A tryptophan sits on a loop just past the end of a β-strand in our target, a putative bacterial pterin-4-alpha-carbinolamine dehydratase. It marks one edge of a site where a 68-residue minibinder pairs its third strand with the target's strand and lays its helix against a target helix.

Target sequence: MEKLNEAEVERELADTPGWERAGDSIVRTAKFKDFKEAMEFVNRVAGVAEEANHHPDITIQWNTVTLTQSTHVAGGLTEHDFRLARRLNAL

Starting binder: SPSSASNVNGKRRYRLVGERGDDPVTVIIEADPKKHPGGLSPEEVEEIAEEKVERLKEFFGLVEVPDQ

Computed backbone of the complex, before any changes:
Amino acid sequence: MEKLNEAEVERELADTPGWERAGDSIVRTAKFKDFKEAMEFVNRVAGVAEEANHHPDITIQWNTVTLTQSTHVAGGLTEHDFRLARRLNAL
Amino acid sequence: SPSSASNVNGKRRYRLVGERGDDPVTVIIEADPKKHPGGLSPEEVEEIAEEKVERLKEFFGLVEVPDQ
Repeated sequence: MEKLNEAEVERELADTPGWERAGDSIVRTAKFKDFKEAMEFVNRVAGVAEEANHHPDITIQWNTVTLTQSTHVAGGLTEHDFRLARRLNAL
Repeated sequence: SPSSASNVNGKRRYRLVGERGDDPVTVIIEADPKKHPGGLSPEEVEEIAEEKVERLKEFFGLVEVPDQ
């Protein structure tokens, strides 16, 4: 999977609501009712990531979950990042 | 079993690391009982955090490392 150029990233972002570009990554932040709900969401994210064999970095601060996605071996964003992000939006 | 989590300013912070496929994976979990005043006791927050940390370690194949 090859690193996307800027035009490709812009097109993918347009199809990937809720995620914002941050350098060589895309980031989504989600807020939940409480810590239990945030952790349950993270467990669902883990399941999707394992199935896709592509994983975000995850930060949980009590009820707030931040997902950061990049393809490290490509040195930036690939189609895998955006496909995973769209699957995570369905959670 | 005891974890490597730190307790700083009343917060429990877990750092889990590893690699999955071609990607390095880092998961940081911060449980702050003060940020949950109406919902959960500090003990409940800790129990939920520990249970979910163990699930993530198994599911992602991650290891818990000392938090800063």

Nothing here is measured in a lab: both the structures and the effect of each substitution are computed. Each mutant is built on, and compared with, the best design so far, called the reference.

## K35L

If K35L is tested, it should come out level with the reference. The binder's loop lysine only grazes that tryptophan, target W62, whereas leucine rests against it and adds a backbone hydrogen bond. The extra contact brings no clear benefit, so K35 stays.

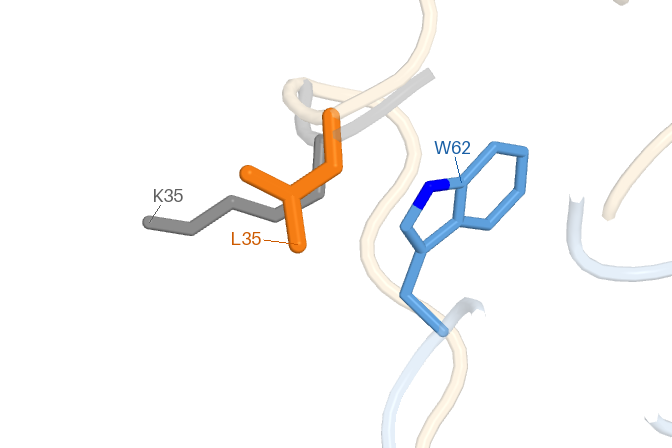
K35L beside target W62, with the old side chain in gray, the new one in orange and the target in blue. The close-ups each come from a single predicted structure, whose polar contacts are dashed; the discussion ignores those that don't recur across predictions.

## T26R and V53F

Together, T26R and V53F are predicted to reduce affinity. Binder T26 makes backbone hydrogen bonds with target D57 and I58, while V53, on the binder helix, brushes target M39. The mutant cannot be placed reliably on the target, and neither substitution can be blamed alone. Both are dropped.

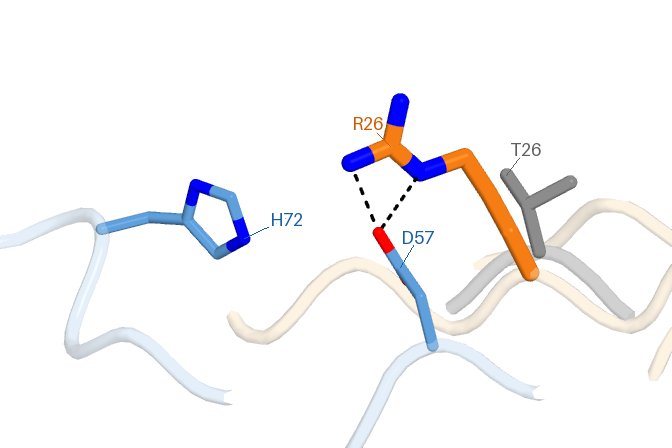
T26R with target D57 and H72.

## H36S

H36S is expected to leave an equally good binder. Histidine and serine both lie against target W62 from this loop position, so the histidine ring seems dispensable. Contacts gained and lost elsewhere add up to no clear change, and the reference stands.

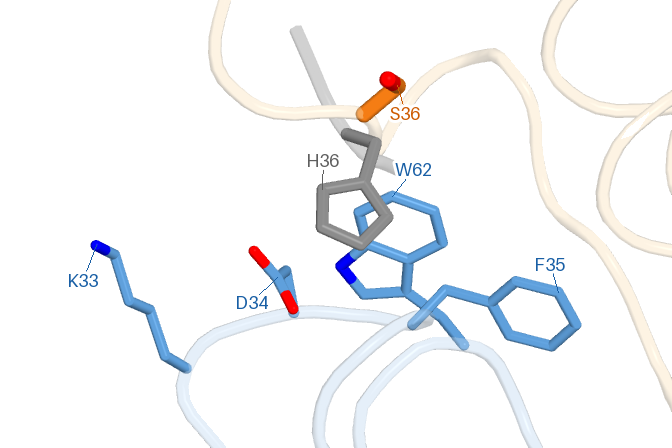
H36S near target D34, F35 and W62.

## A31V

After A31V, the design is predicted to bind tighter, and it becomes the reference. On the binder's third strand, alanine touches target F35, while valine reaches target W62. A larger hydrophobic group plausibly suits this aromatic corner. Other contacts shift too, including new hydrogen bonds from binder D23 to target H55, so the gain may not be entirely local.

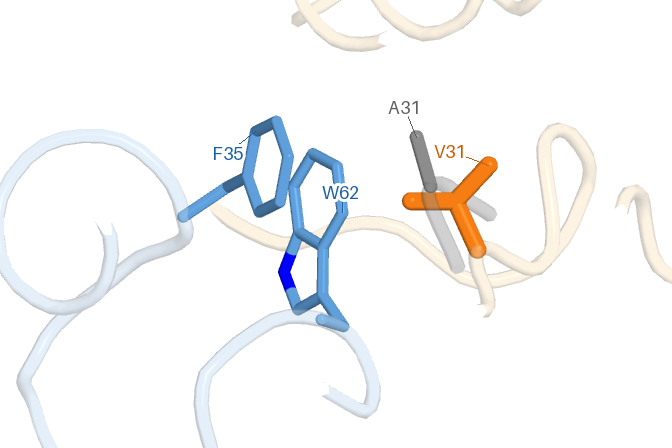
A31V with target F35 and W62.

## P37I

Judged against the reference, P37I confers no change in predicted binding. Proline and isoleucine both offer a nonpolar surface to target D34 and W62, and this binder loop apparently accepts either. Proline stays.

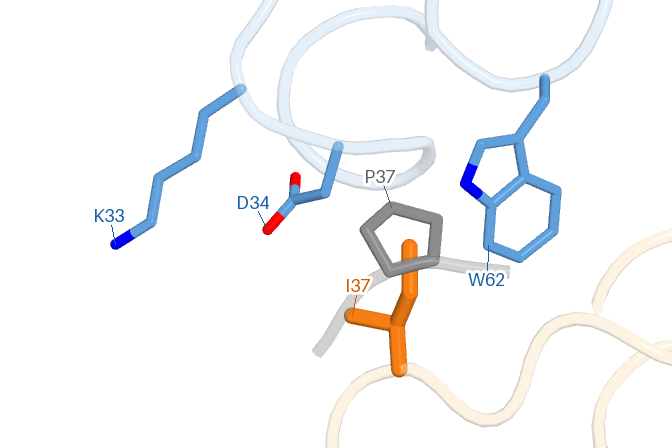
P37I near target K33, D34 and W62.

## D23A

If tested, D23A should fall far behind the reference. The binder's aspartate hydrogen-bonds to target H54 and H55, including the backbone of H55. Alanine's side chain cannot accept hydrogen bonds, and the mutant has no reliable docked position. That suggests D23 anchors this end of the strand, and it is retained.

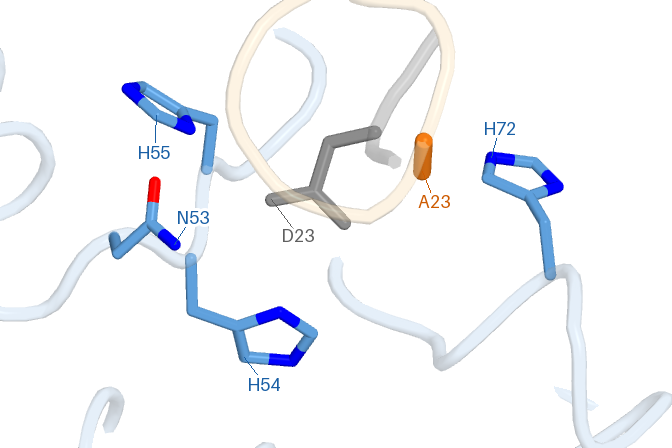
D23A with target N53, H54, H55 and H72.

## R20K and F59I

The prediction for R20K with F59I is affinity-neutral. On the binder's second strand, lysine preserves arginine's salt bridge to target E50 and its contact with target H55. On the binder helix, F59 touches target A46, but isoleucine finds no lasting partner. Binder D23 also loses some contact with H55. The pair is not kept.

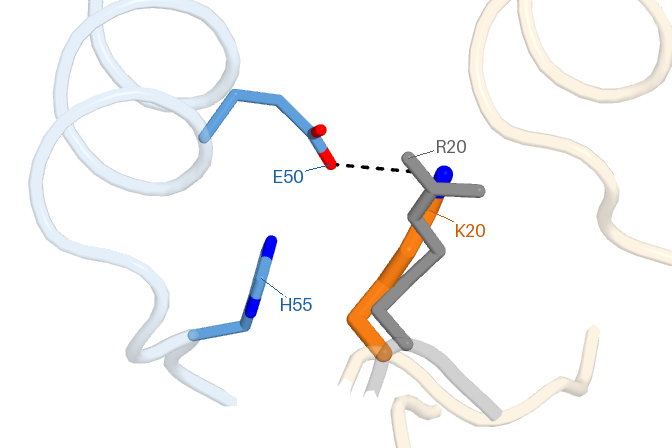
R20K with target E50 and H55.

## F59I alone

F59I by itself leaves a binder modelled as just as good. The side chain trades target A46 for N43 on the same helix, while small contacts come and go elsewhere. The exchange looks even, and the reference is unchanged.

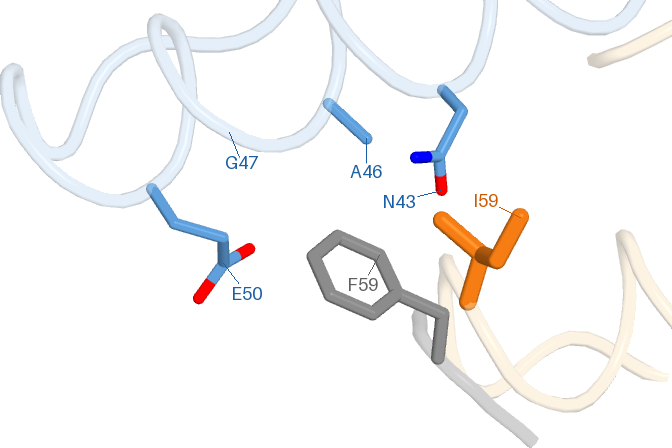
F59I beside target N43, A46, G47 and E50.

## E30M

With E30M, the design is expected to bind more loosely. Methionine preserves the backbone pairing with target I60 and W62 and still touches target Q61, but loses glutamate's hydrogen bond to it. That polar link probably matters, and E30 stays.

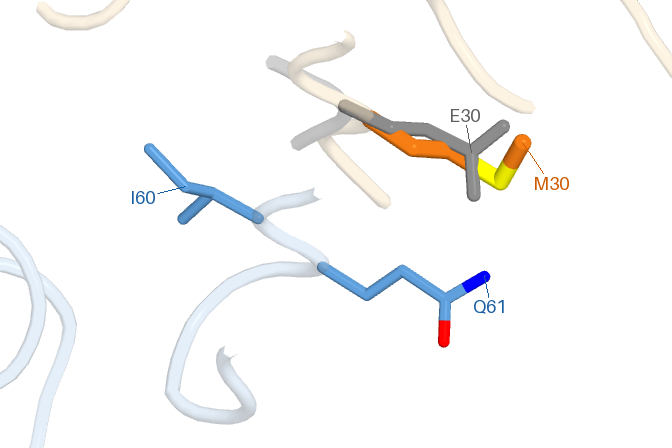
E30M with target I60 and Q61.

## F59T

Relative to the reference, F59T makes no real difference to computed binding. The smaller threonine hardly reaches target A46, while neighboring binder F60 picks up target I58. The ring at position 59 seems to contribute little, and the mutant is set aside.

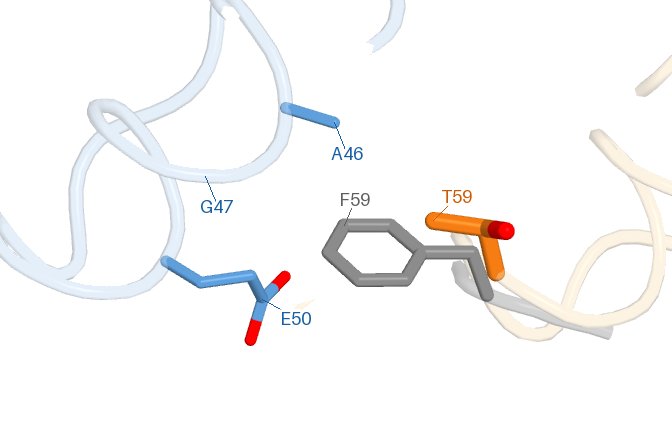
F59T beside target A46, G47 and E50.

## D22E and K52N

A mutant carrying D22E and K52N should come out ahead of the reference. In a binder loop, the longer glutamate settles against target V73, which aspartate only skims. On the binder helix, asparagine gives up lysine's contact with target F35, keeps target M39 and adds a hydrogen bond to target N43. Either could explain the gain, and both are carried forward.

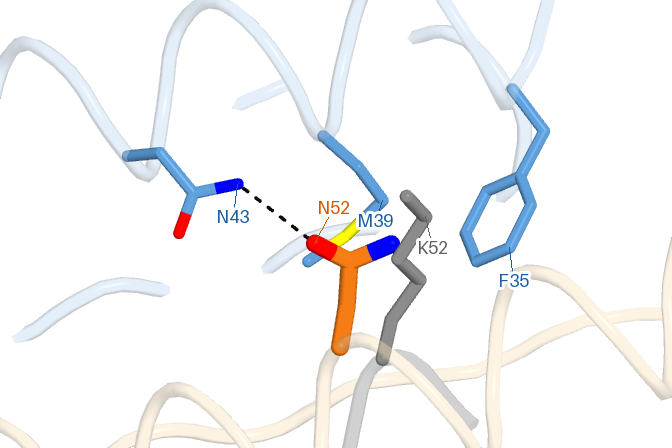
K52N with target F35, M39 and N43.

## D23V

D23V is predicted to be strongly affinity-reducing. Valine loses the hydrogen bonds to target H54 and H55 and holds no stable contact, while binder E22 and P24 let go of target V73 and H72. As with alanine, a nonpolar group appears unable to replace the carboxylate, so D23 remains.

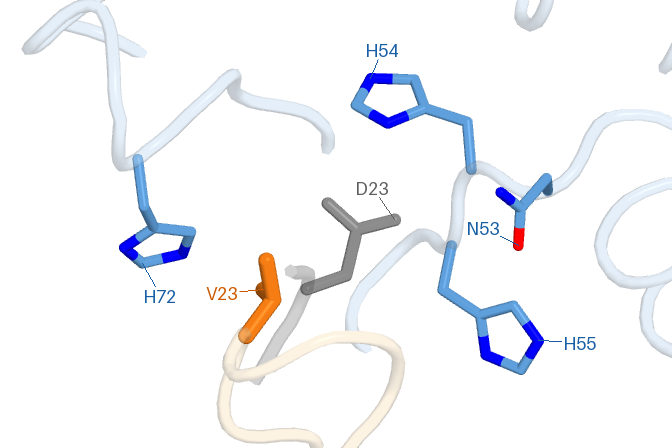
D23V with target N53, H54, H55 and H72.

## V25I

V25I is expected to make a stronger binder, and it joins the reference. Both side chains lean on target H55 from the binder's third strand. Isoleucine's extra carbon may fit more snugly, though the unchanged contact does not itself explain the gain.

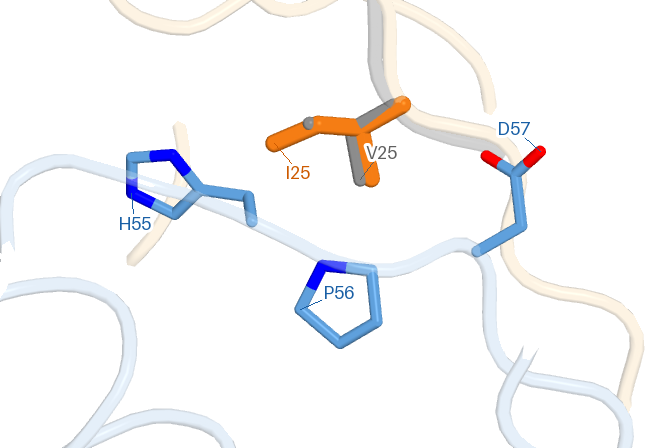
V25I near target H55, P56 and D57.

## H36R

After H36R, binding is predicted to be looser, so histidine stays. By now binder H36 only brushes target W62, and arginine makes fuller contact with it. The contacts offer no reason for the loss.

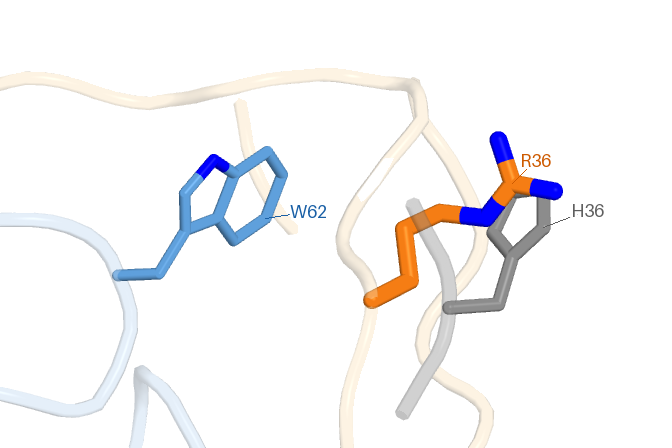
H36R beside target W62.

## I29Y

Compared with the reference, I29Y greatly diminishes predicted binding and is dropped. From the binder's third strand, isoleucine nestles among target F35, M39 and I60. Tyrosine loses M39, the binder shifts, and its distant E22 and D23 lose contacts. The bulky, polar-tipped ring probably does not fit this hydrophobic space.

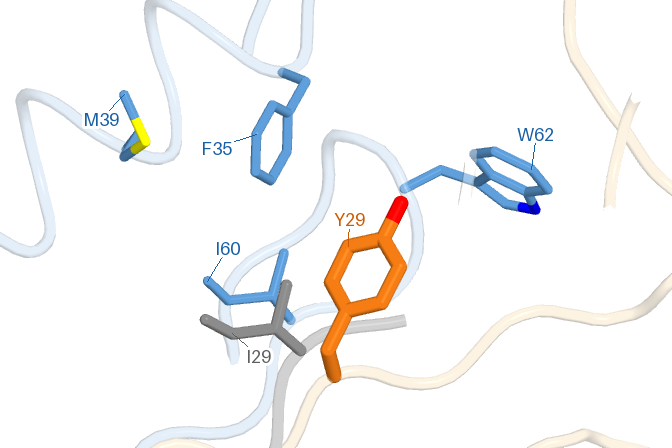
I29Y among target F35, M39, I60 and W62.

## F59I on the updated reference

If F59I is tested in this background, it should beat the reference, and it is kept. Isoleucine retains phenylalanine's contacts with target A46 and E50 but not G47, while binder F60 gains target A49 and E50. A smaller neighbor may let F60 settle better. The same substitution is modelled as neutral before D22E, K52N and V25I arrive, so its benefit seems to depend on context.

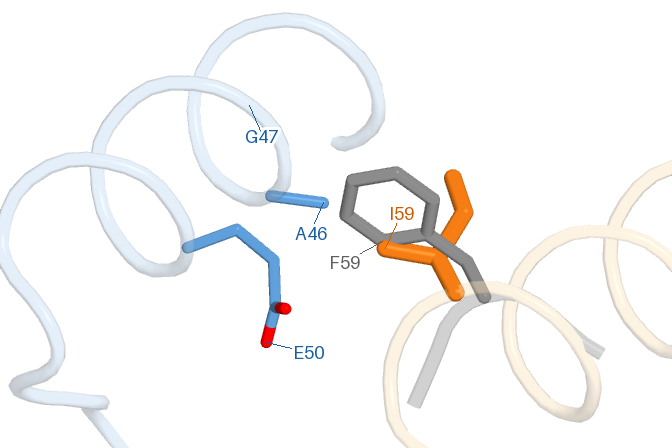
F59I with target A46, G47 and E50.

## What this target wants

The best design combines D22E, V25I, A31V, K52N and F59I. It has a confidently modelled interface and is predicted to bind far better than the start.

Final binder: SPSSASNVNGKRRYRLVGERGEDPITVIIEVDPKKHPGGLSPEEVEEIAEENVERLKEIFGLVEVPDQ

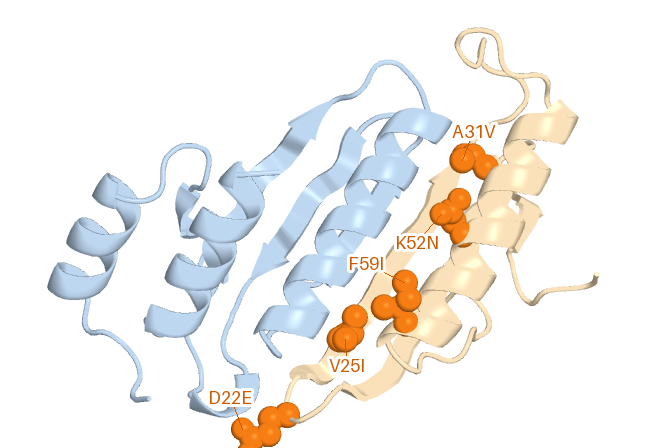
The final complex, with the target in pale blue, the binder in pale orange and side chains that differ from the start as orange spheres.

The predictions favor a binder strand whose residues 26, 28 and 30 pair with the backbone of target I58, I60 and W62. Along that binder strand, they favor aspartate at 23 to hydrogen-bond with target H54 and H55, and glutamate at 30 for target Q61. Branched hydrophobic residues suit the packing positions: isoleucine at 25 against target H55, isoleucine at 29 against target F35, and valine at 31 against target F35 and W62.

On the binder helix, the favored design covers target F35 with V45, I48 and A49, and meets the stretch around target A46 with I59 and F60. Binder N52 reaches target N43, though its predicted benefit is seen only alongside binder E22. A positive side chain at binder position 20 maintains the salt bridge to target E50.

The predictions argue most strongly against nonpolar replacements for binder D23 and against tyrosine at 29. They also disfavor methionine at 30, arginine at 36, and T26R combined with V53F. None of the changes tried in the binder loop at 35 to 37 improves predicted binding, even those that add contact with the target's tryptophan.